Designing a minibinder against a G domain-containing protein from Pseudomonadota

Target sequence: MDAYILIGNANTRKTSVVRSLTGCFNRSVRDIQLQSSKRPQRFYARVGTLQITRTSIDDFIQEVTRSRCEAVVFCLSPTAYKTDLETFPDAQAYVAALRERGWHIKGVAVLGQDGGGVRAPNLRQYTQAPTAPVNVTSRDVRAQFGWL

Starting binder sequence: NMSPAEASYWFRMTDEDPDFMSREARKNGLTTSQALERLRDSLIALGRLDQAAEIQKFVVIARRDDAEEAAEAQQ

Here is the predicted structure of the unmutated complex.
Amino acid sequence: MDAYILIGNANTRKTSVVRSLTGCFNRSVRDIQLQSSKRPQRFYARVGTLQITRTSIDDFIQEVTRSRCEAVVFCLSPTAYKTDLETFPDAQAYVAALRERGWHIKGVAVLGQDGGGVRAPNLRQYTQAPTAPVNVTSRDVRAQFGWL
Amino acid sequence: NMSPAEASYWFRMTDEDPDFMSREARKNGLTTSQALERLRDSLIALGRLDQAAEIQKFVVIARRDDAEEAAEAQQ
């Protein structure tokens, strides 16, 4: 599974950026044209962080697998869900678990200052995202991910 | 139409809780886009035109999601 991740705290305008980027309100299947592909790829898209939507690592993997998509775009909080740290852990724990399951992290966009310590070959930080126009941030993330 | 306080709460929660609008729409027998349209119309009636314009962008996105959900339910 190829994964594209946006990471950010509350007040980073993450929800608006992700809705603009993906064209979905909560979660849906979208066809996304990559620069590296001749045909659109089927993406499973989710707007809310896995933590705030109370989606455990295993539940998320099952949800994405059931979607029968080629790729996924989703969100993480840098930190765990404060009332259940073990079930909804920090971003590093989610990413580590997905890599352990053989997922490829194709891009990480960090909105604001805190990416939760996540590392990936294609990682960019958008420190101005909390105050920048949403359409500017989403355009730049789309370019980073190689989406047309 | 919503009261001023209710409209402010729904507008704030649309961003803070990504599932809020969909959950509240279901409680009221509405699609997500229909609930967003009601919020937009209440914001217009209150003269909060910048907020209404932001919600209109979400209405467009949610209409696509609702149409896809409706098509899947008929399969």

All structures and binding effects here are computed predictions, and experiments might show something different.

Trial 1. Problem: What does L36Q/E54D/R64L, in helices 3 and 4, do to the starting binder? Solution: It is predicted to be deleterious, so the starting design remains the incumbent. Binder Leu36 rests against target Phe25, binder Glu54 grazes target Ser16, and binder Arg64 lies against target Arg30 despite their like charges. The variant cannot be placed reliably, so its contacts are unknown, but polar glutamine may be a poorer neighbour for an aromatic ring than leucine.

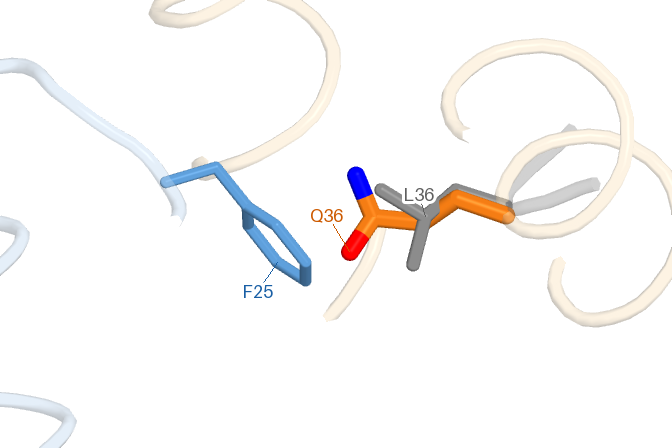
L36Q is overlaid on the earlier pose beside target Phe25, with the old side chain gray, the new one orange and the target blue. These views use one predicted model apiece and draw its polar contacts as dashes; a bond that most other predictions lack is treated as absent in the text.

Trial 2. Problem: How does the binder fare with D19K/S22A/D65P? Solution: The modelled interaction gets weaker. In the incumbent, helix 2 residues Asp19 and Ser22 form a salt bridge to target Arg27 and a hydrogen bond to target Asn26, respectively, while binder Asp65 engages the target's Arg30 and Phe25 backbone. The variant's position is uncertain. Lysine could repel the target's arginine, alanine lacks a hydroxyl, and proline could distort helix 4.

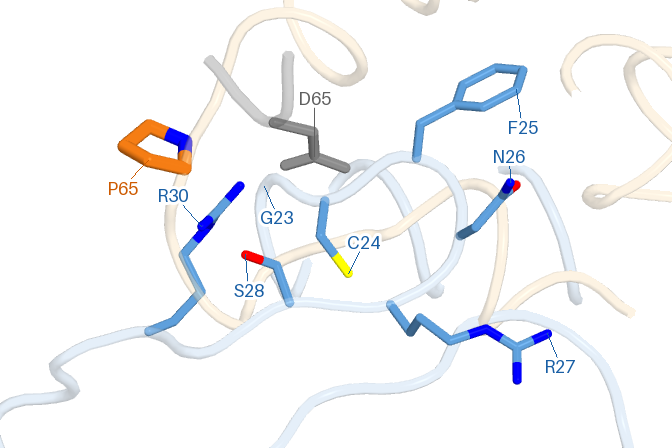
D65P is overlaid on the earlier pose near target Cys24, Phe25 and Arg30.

Trial 3. Problem: What follows from A62V/R64D in the binder's helix 4? Solution: The pair is predicted to destabilize the complex. Binder Ala62 touches target Phe25, and binder Arg64 sits beside target Arg30. Aspartate would seem to replace repulsion with attraction, yet no dependable arrangement emerges. Both new residues favor helices less than those they replace, which is one possible explanation.

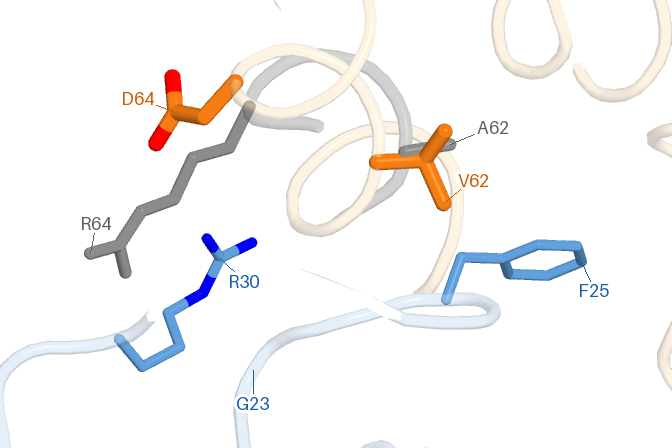
R64D and A62V are superimposed on the earlier pose with target Gly23, Phe25 and Arg30.

Trial 4. Problem: What is the effect of S22D/T32V/R64A, spread over three binder helices? Solution: It is predicted to be damaging. The incumbent's Ser22 hydrogen-bonds to target Asn26, its Thr32 meets target Phe25, and its Arg64 leans on target Arg30. Removing a like charge and offering valine to an aromatic ring look reasonable, but the variant has no trustworthy placement, and the old contacts do not explain the loss.

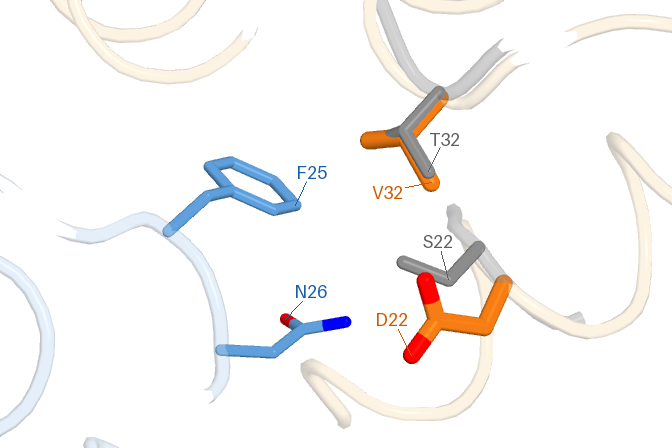
S22D and T32V are laid onto the earlier pose beside target Phe25 and Asn26.

Trial 5. Problem: How does P18D/A62K/E68D compare with the incumbent? Solution: It is predicted to be deleterious. Binder Pro18, in helix 2, nestles against target Val47 and Gly48 while its backbone hydrogen-bonds to target Arg19. Binder Ala62 adjoins target Phe25, and binder Glu68 reaches target Ser28 and Arg30. The new geometry is unresolved, but charges may suit the two packing sites poorly, and aspartate has less reach than glutamate.

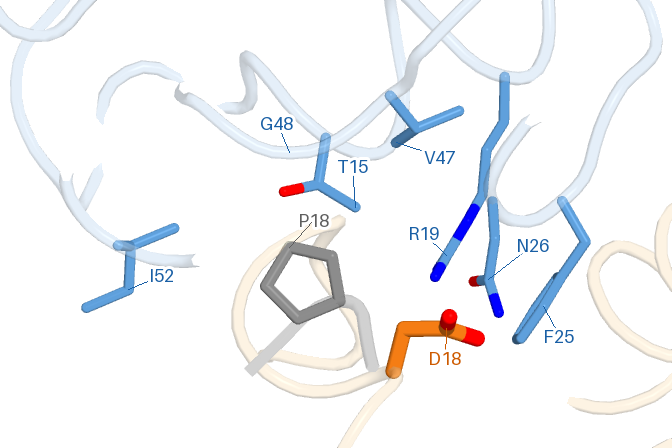
P18D is overlaid on the earlier pose near target Arg19, Val47 and Gly48.

Trial 6. Problem: What happens with K57M/D65E in the binder's helix 4? Solution: The modelled interaction gets much stronger, and this variant becomes the incumbent. Binder Lys57 has no steady partner, whereas methionine there meets target Ser20. Binder Glu65 keeps aspartate's bonds to the target's Arg30 and Phe25 backbone, shifts its packing from target Cys24 to Phe25, and adds a hydrogen bond to target Ser28. Elsewhere, binder Asp15 gains hydrogen bonds to target Ser16, while binder Thr14, Asp19 and Glu68 lose their respective links to target Phe25, Arg27 and Ser28. New packing and longer reach may both help, but neither mutation is tested alone.

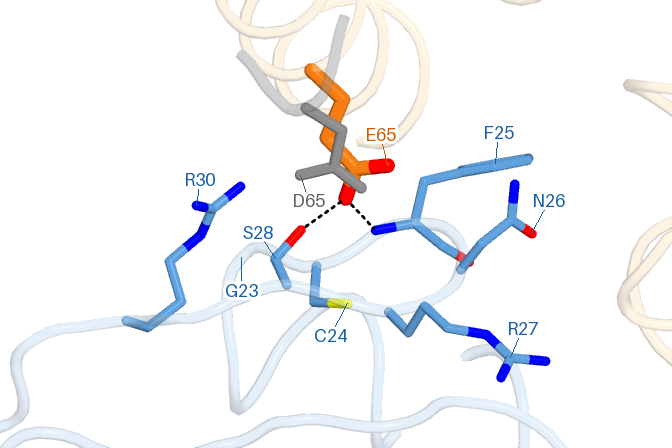
D65E is shown with target Cys24, Phe25, Ser28 and Arg30.

Trial 7. Problem: What comes of T32L/A62M, in binder helices 3 and 4? Solution: The pair is predicted to be neutral and is not kept. Both larger side chains contact target Phe25, as their predecessors do. Binder Glu16 and Arg64 pick up target Ala10 and Gly23, respectively, but binder Pro18, Met21 and Ser22 let go of target Ile52, Phe25 and Asn26. The extra hydrophobic bulk appears to trade some contacts for others.

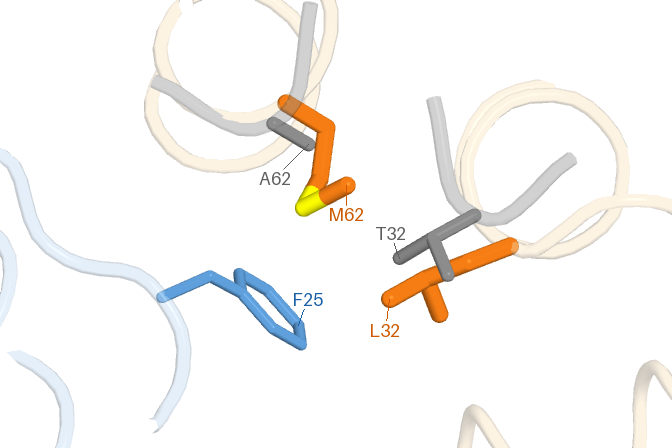
T32L and A62M are shown beside target Phe25.

Trial 8. Problem: How does the complex respond to L36D/I61K in the binder? Solution: The mutations are predicted to destabilize it severely. Binder Leu36 touches target Phe25, and binder Ile61, in helix 4, fits among target Arg19, Gly23, Cys24 and Phe25. No reliable binding mode is found. Burying charges in this patch probably costs too much lost hydration, and lysine may also repel target Arg19.

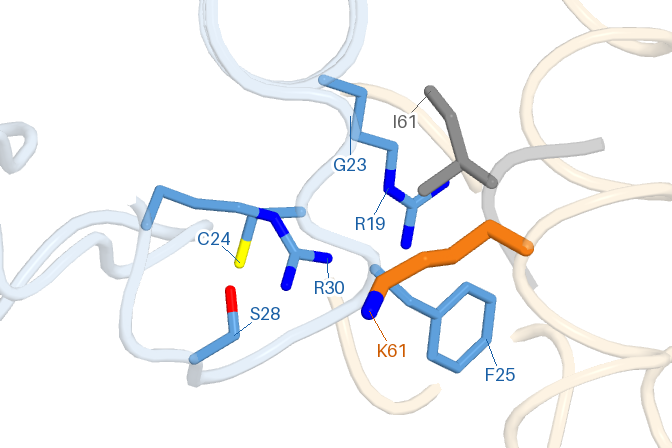
I61K is shown with target Arg19, Gly23, Cys24 and Phe25.

Trial 9. Problem: Where does F11Y/M21R/E68Q leave the binder? Solution: The set is predicted to be highly damaging. The incumbent's Phe11, in helix 1, only brushes target Arg13, its Met21 lies against target Phe25, and its Glu68 pairs with target Arg30. The variant's contacts cannot be assigned. Glutamine cannot form that salt bridge, and arginine brings positive charge toward an arginine-rich surface, so either could contribute.

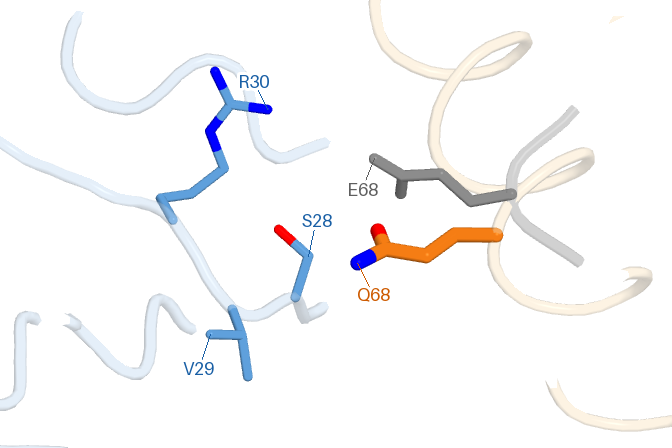
E68Q is shown near target Ser28, Val29 and Arg30.

Trial 10. Problem: What does F58V/R64A do in the binder's helix 4? Solution: The modelled interaction gets weaker. Binder Phe58 spans target Ser16, Arg19 and Phe25, but valine reaches only the latter two, and binder Ala64 has no steady partner. Binder helix 1 gains contacts with target Ala10, Asn11 and Arg13, while helix 2 loses contacts with target Ile52, Phe25 and Asn26. The smaller side chains plausibly fill the interface less well.

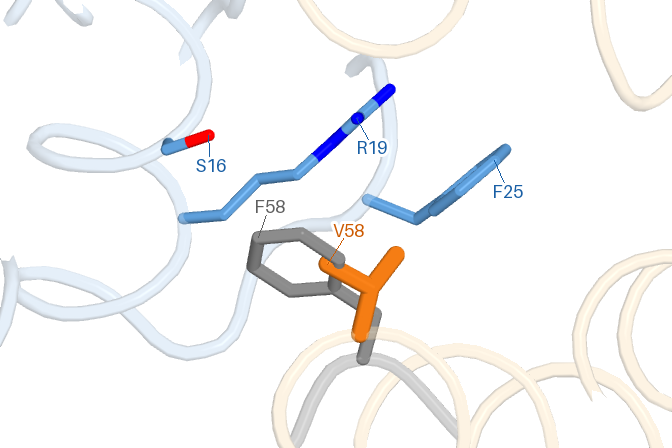
F58V is shown with target Ser16, Arg19 and Phe25.

Trial 11. Problem: What results from P18I/M57Q/I61Y? Solution: It is predicted to be strongly deleterious. The incumbent's Pro18 meets target Val47, Gly48 and Ile52, its Met57 touches target Ser20, and its Ile61 fits against the patch around target Phe25. The variant cannot be positioned with confidence. Losing proline's compact, rigid ring may matter, but three packing sites change together and the cause remains open.

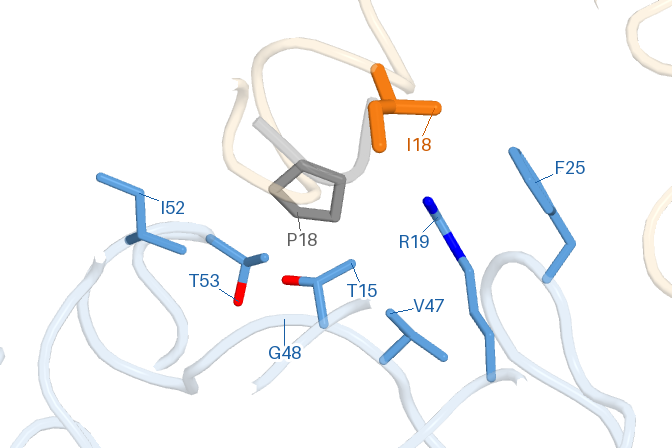
P18I is superimposed on the earlier pose near target Arg19, Val47, Gly48 and Ile52.

Trial 12. Problem: How does the binder do with T14Y/L36W/I61N? Solution: The modelled interaction gets much weaker. Binder Thr14, in helix 1, hydrogen-bonds through its backbone to target Arg19, while binder Leu36 and Ile61 both border target Phe25. No credible arrangement emerges for the variant. Tryptophan may be too bulky for leucine's space, and asparagine too polar to replace isoleucine's packing.

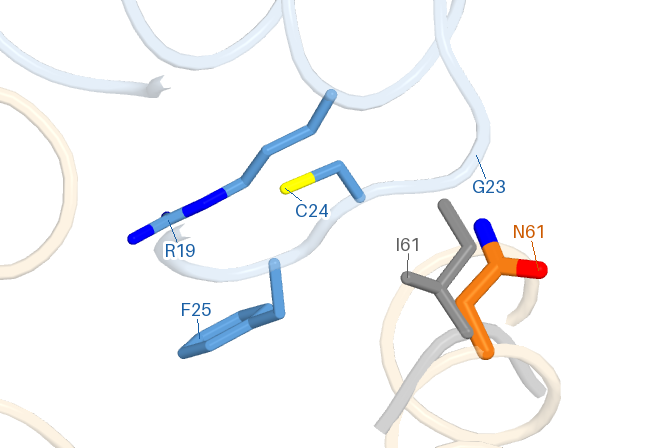
I61N is laid onto the earlier pose with target Arg19, Gly23, Cys24 and Phe25.

Trial 13. Problem: What is the outcome of W10D/E24Q/M57K? Solution: It is predicted to destabilize the complex greatly, leaving the binder's placement uncertain. Binder Trp10 and Glu24, in helices 1 and 2, have no lasting target contact, while binder Met57 touches target Ser20. Restoring lysine may undo part of the earlier gain, but exchanging a large aromatic residue for aspartate could also unsettle the binder's own fold.

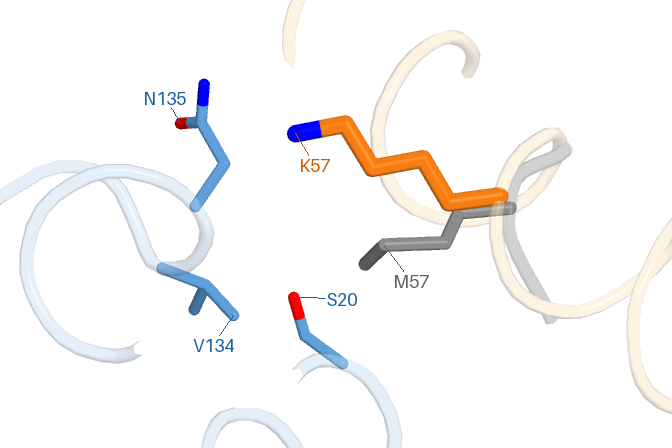
M57K is overlaid on the earlier pose near target Ser20, Val134 and Asn135.

Trial 14. Problem: What about M57E/I61Y, both in the binder's helix 4? Solution: The pair is predicted to be tolerated, with about the same result as the incumbent, which stays. Binder Glu57 loses methionine's contact with target Ser20, while binder Tyr61 retains all of isoleucine's partners. Among other shifts, binder Glu68 exchanges its salt bridge to target Arg30 for a hydrogen bond to target Ser28. Tyrosine can apparently supply the needed packing, suggesting that it does not by itself explain trial 11.

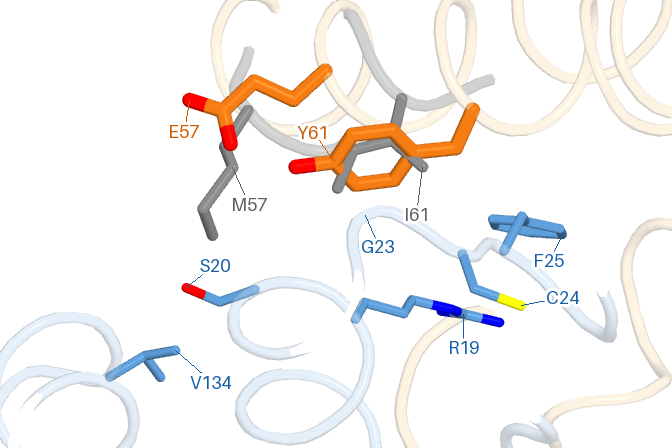
I61Y and M57E are shown with target Arg19, Ser20, Cys24 and Phe25.

Trial 15. Problem: How does F58S/R64A affect the complex? Solution: It is predicted to be severely damaging. The incumbent's Phe58 covers target Ser16, Arg19 and Phe25, and its Arg64 touches target Arg30, but the variant has no dependable binding mode. Trial 10 differs only in having valine at binder position 58 and suffers less. That comparison suggests this position needs nonpolar bulk, which serine lacks.

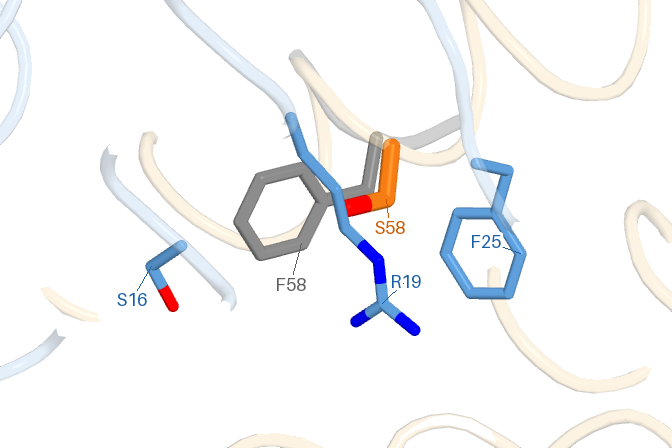
F58S is superimposed on the earlier pose beside target Ser16, Arg19 and Phe25.

Trial 16. Problem: What follows from D15T/E65V, in binder helices 1 and 4? Solution: The pair is predicted to be neutral and is not carried forward. Binder Thr15 keeps a backbone hydrogen bond to target Thr15 but loses aspartate's bonds to target Ser16. Binder Val65 gives up glutamate's polar bonds and merely skims target Gly23, Phe25 and Arg30. Binder Glu16 may compensate through new links to target Ala10 and Asn11 and a salt bridge to target Lys14.

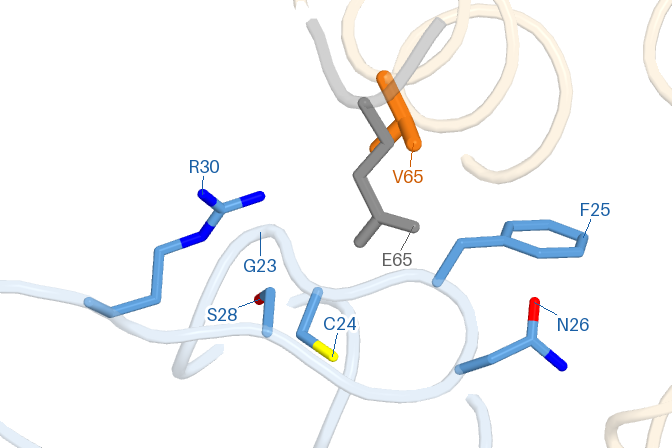
E65V is shown near target Gly23, Phe25, Ser28 and Arg30.

Trial 17. Problem: What does R64Y/E68D do in the binder's helix 4? Solution: It is predicted to be deleterious. The incumbent's Arg64 rests against target Arg30, and its Glu68 forms a salt bridge to the same residue. Neither replacement holds a steady target contact. Aspartate is probably too short to reach, and removing the like charge apparently does not offset the losses.

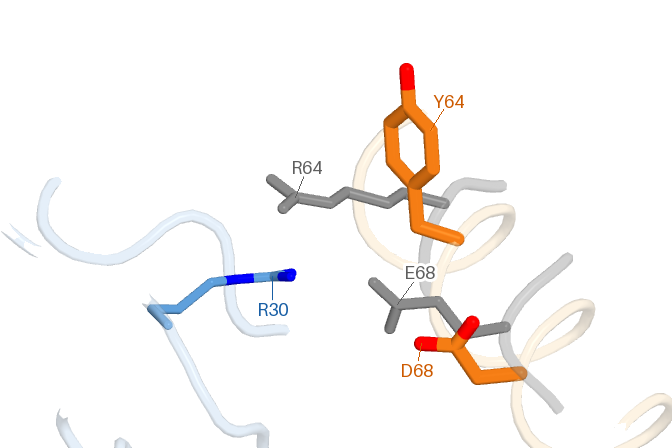
R64Y and E68D are shown with target Arg30.

Trial 18. Problem: How does W10Y/M21F/S22E, in binder helices 1 and 2, fare? Solution: It is predicted to be highly advantageous and becomes the incumbent. Binder Tyr10, like tryptophan, has no steady target partner. Binder Phe21 replaces methionine against target Phe25, and binder Glu22 keeps the hydrogen bond to target Asn26 while adding packing against both target residues. Binder Pro18 and Asp19 also gain contacts with target Asn26, and binder Asp15 shifts its side-chain bonding from target Ser16 to Thr15. Aromatic packing and glutamate's reach may both contribute, though their effects are not separated.

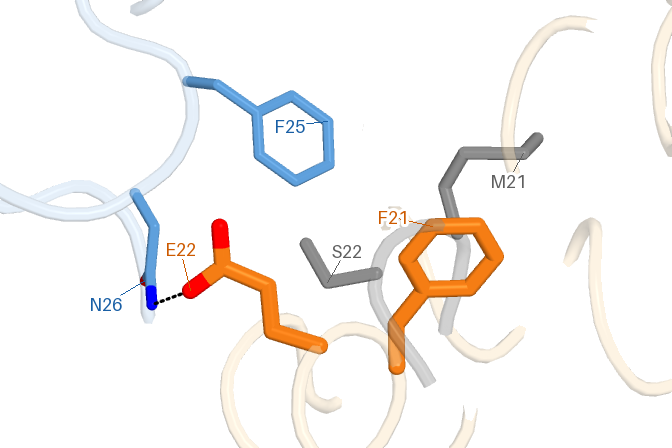
S22E and M21F are shown beside target Phe25 and Asn26.

The best design overall carries W10Y/M21F/S22E/K57M/D65E, from trials 6 and 18. Its modelled interaction is much stronger than the starting design's, and its interface is predicted with confidence.

Final binder sequence: NMSPAEASYYFRMTDEDPDFFEREARKNGLTTSQALERLRDSLIALGRLDQAAEIQMFVVIARREDAEEAAEAQQ

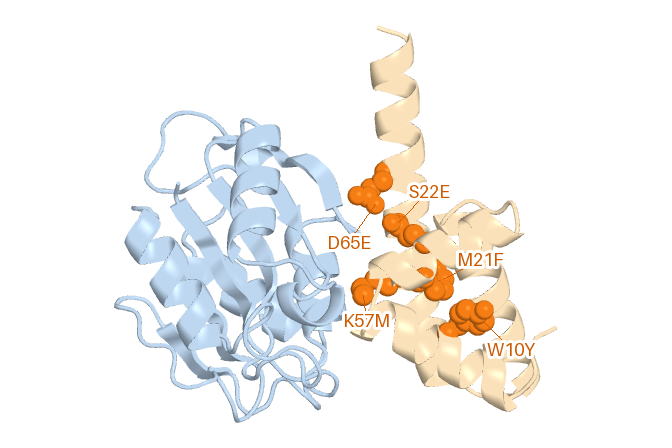
The whole final complex is shown with the target pale blue, the binder pale orange and the side chains that differ from the start as orange spheres.

The predictions favor a binder that surrounds target Phe25 with largely nonpolar side chains, here binder Phe21, Thr32, Leu36, Phe58 and Ile61. The clearest evidence is at binder position 58, where hydrophobic bulk appears important. Binder position 61 can accommodate isoleucine or tyrosine, while enlarging positions 32 and 62 together brings no predicted gain.

Around that core, the predictions favor keeping binder Pro18 against target Gly48 and offering acidic side chains to the polar, positively charged rim. Binder Asp19 and Glu22 engage target Asn26, binder Asp19 and Glu54 pair with target Arg27 and Arg13, respectively, and binder Glu65 and Glu68 pair with target Arg30. Binder Met57 and Glu65 are favored together, although each can be replaced in a neutral combination.

The predictions argue against charged or small polar residues at binder positions 36, 58 and 61, replacing Pro18, and shortening or neutralizing Glu68. Every variant that replaces binder Arg64 also fares worse, despite its apparent charge clash. All these warnings come from combined mutations, so they are less certain for any single residue.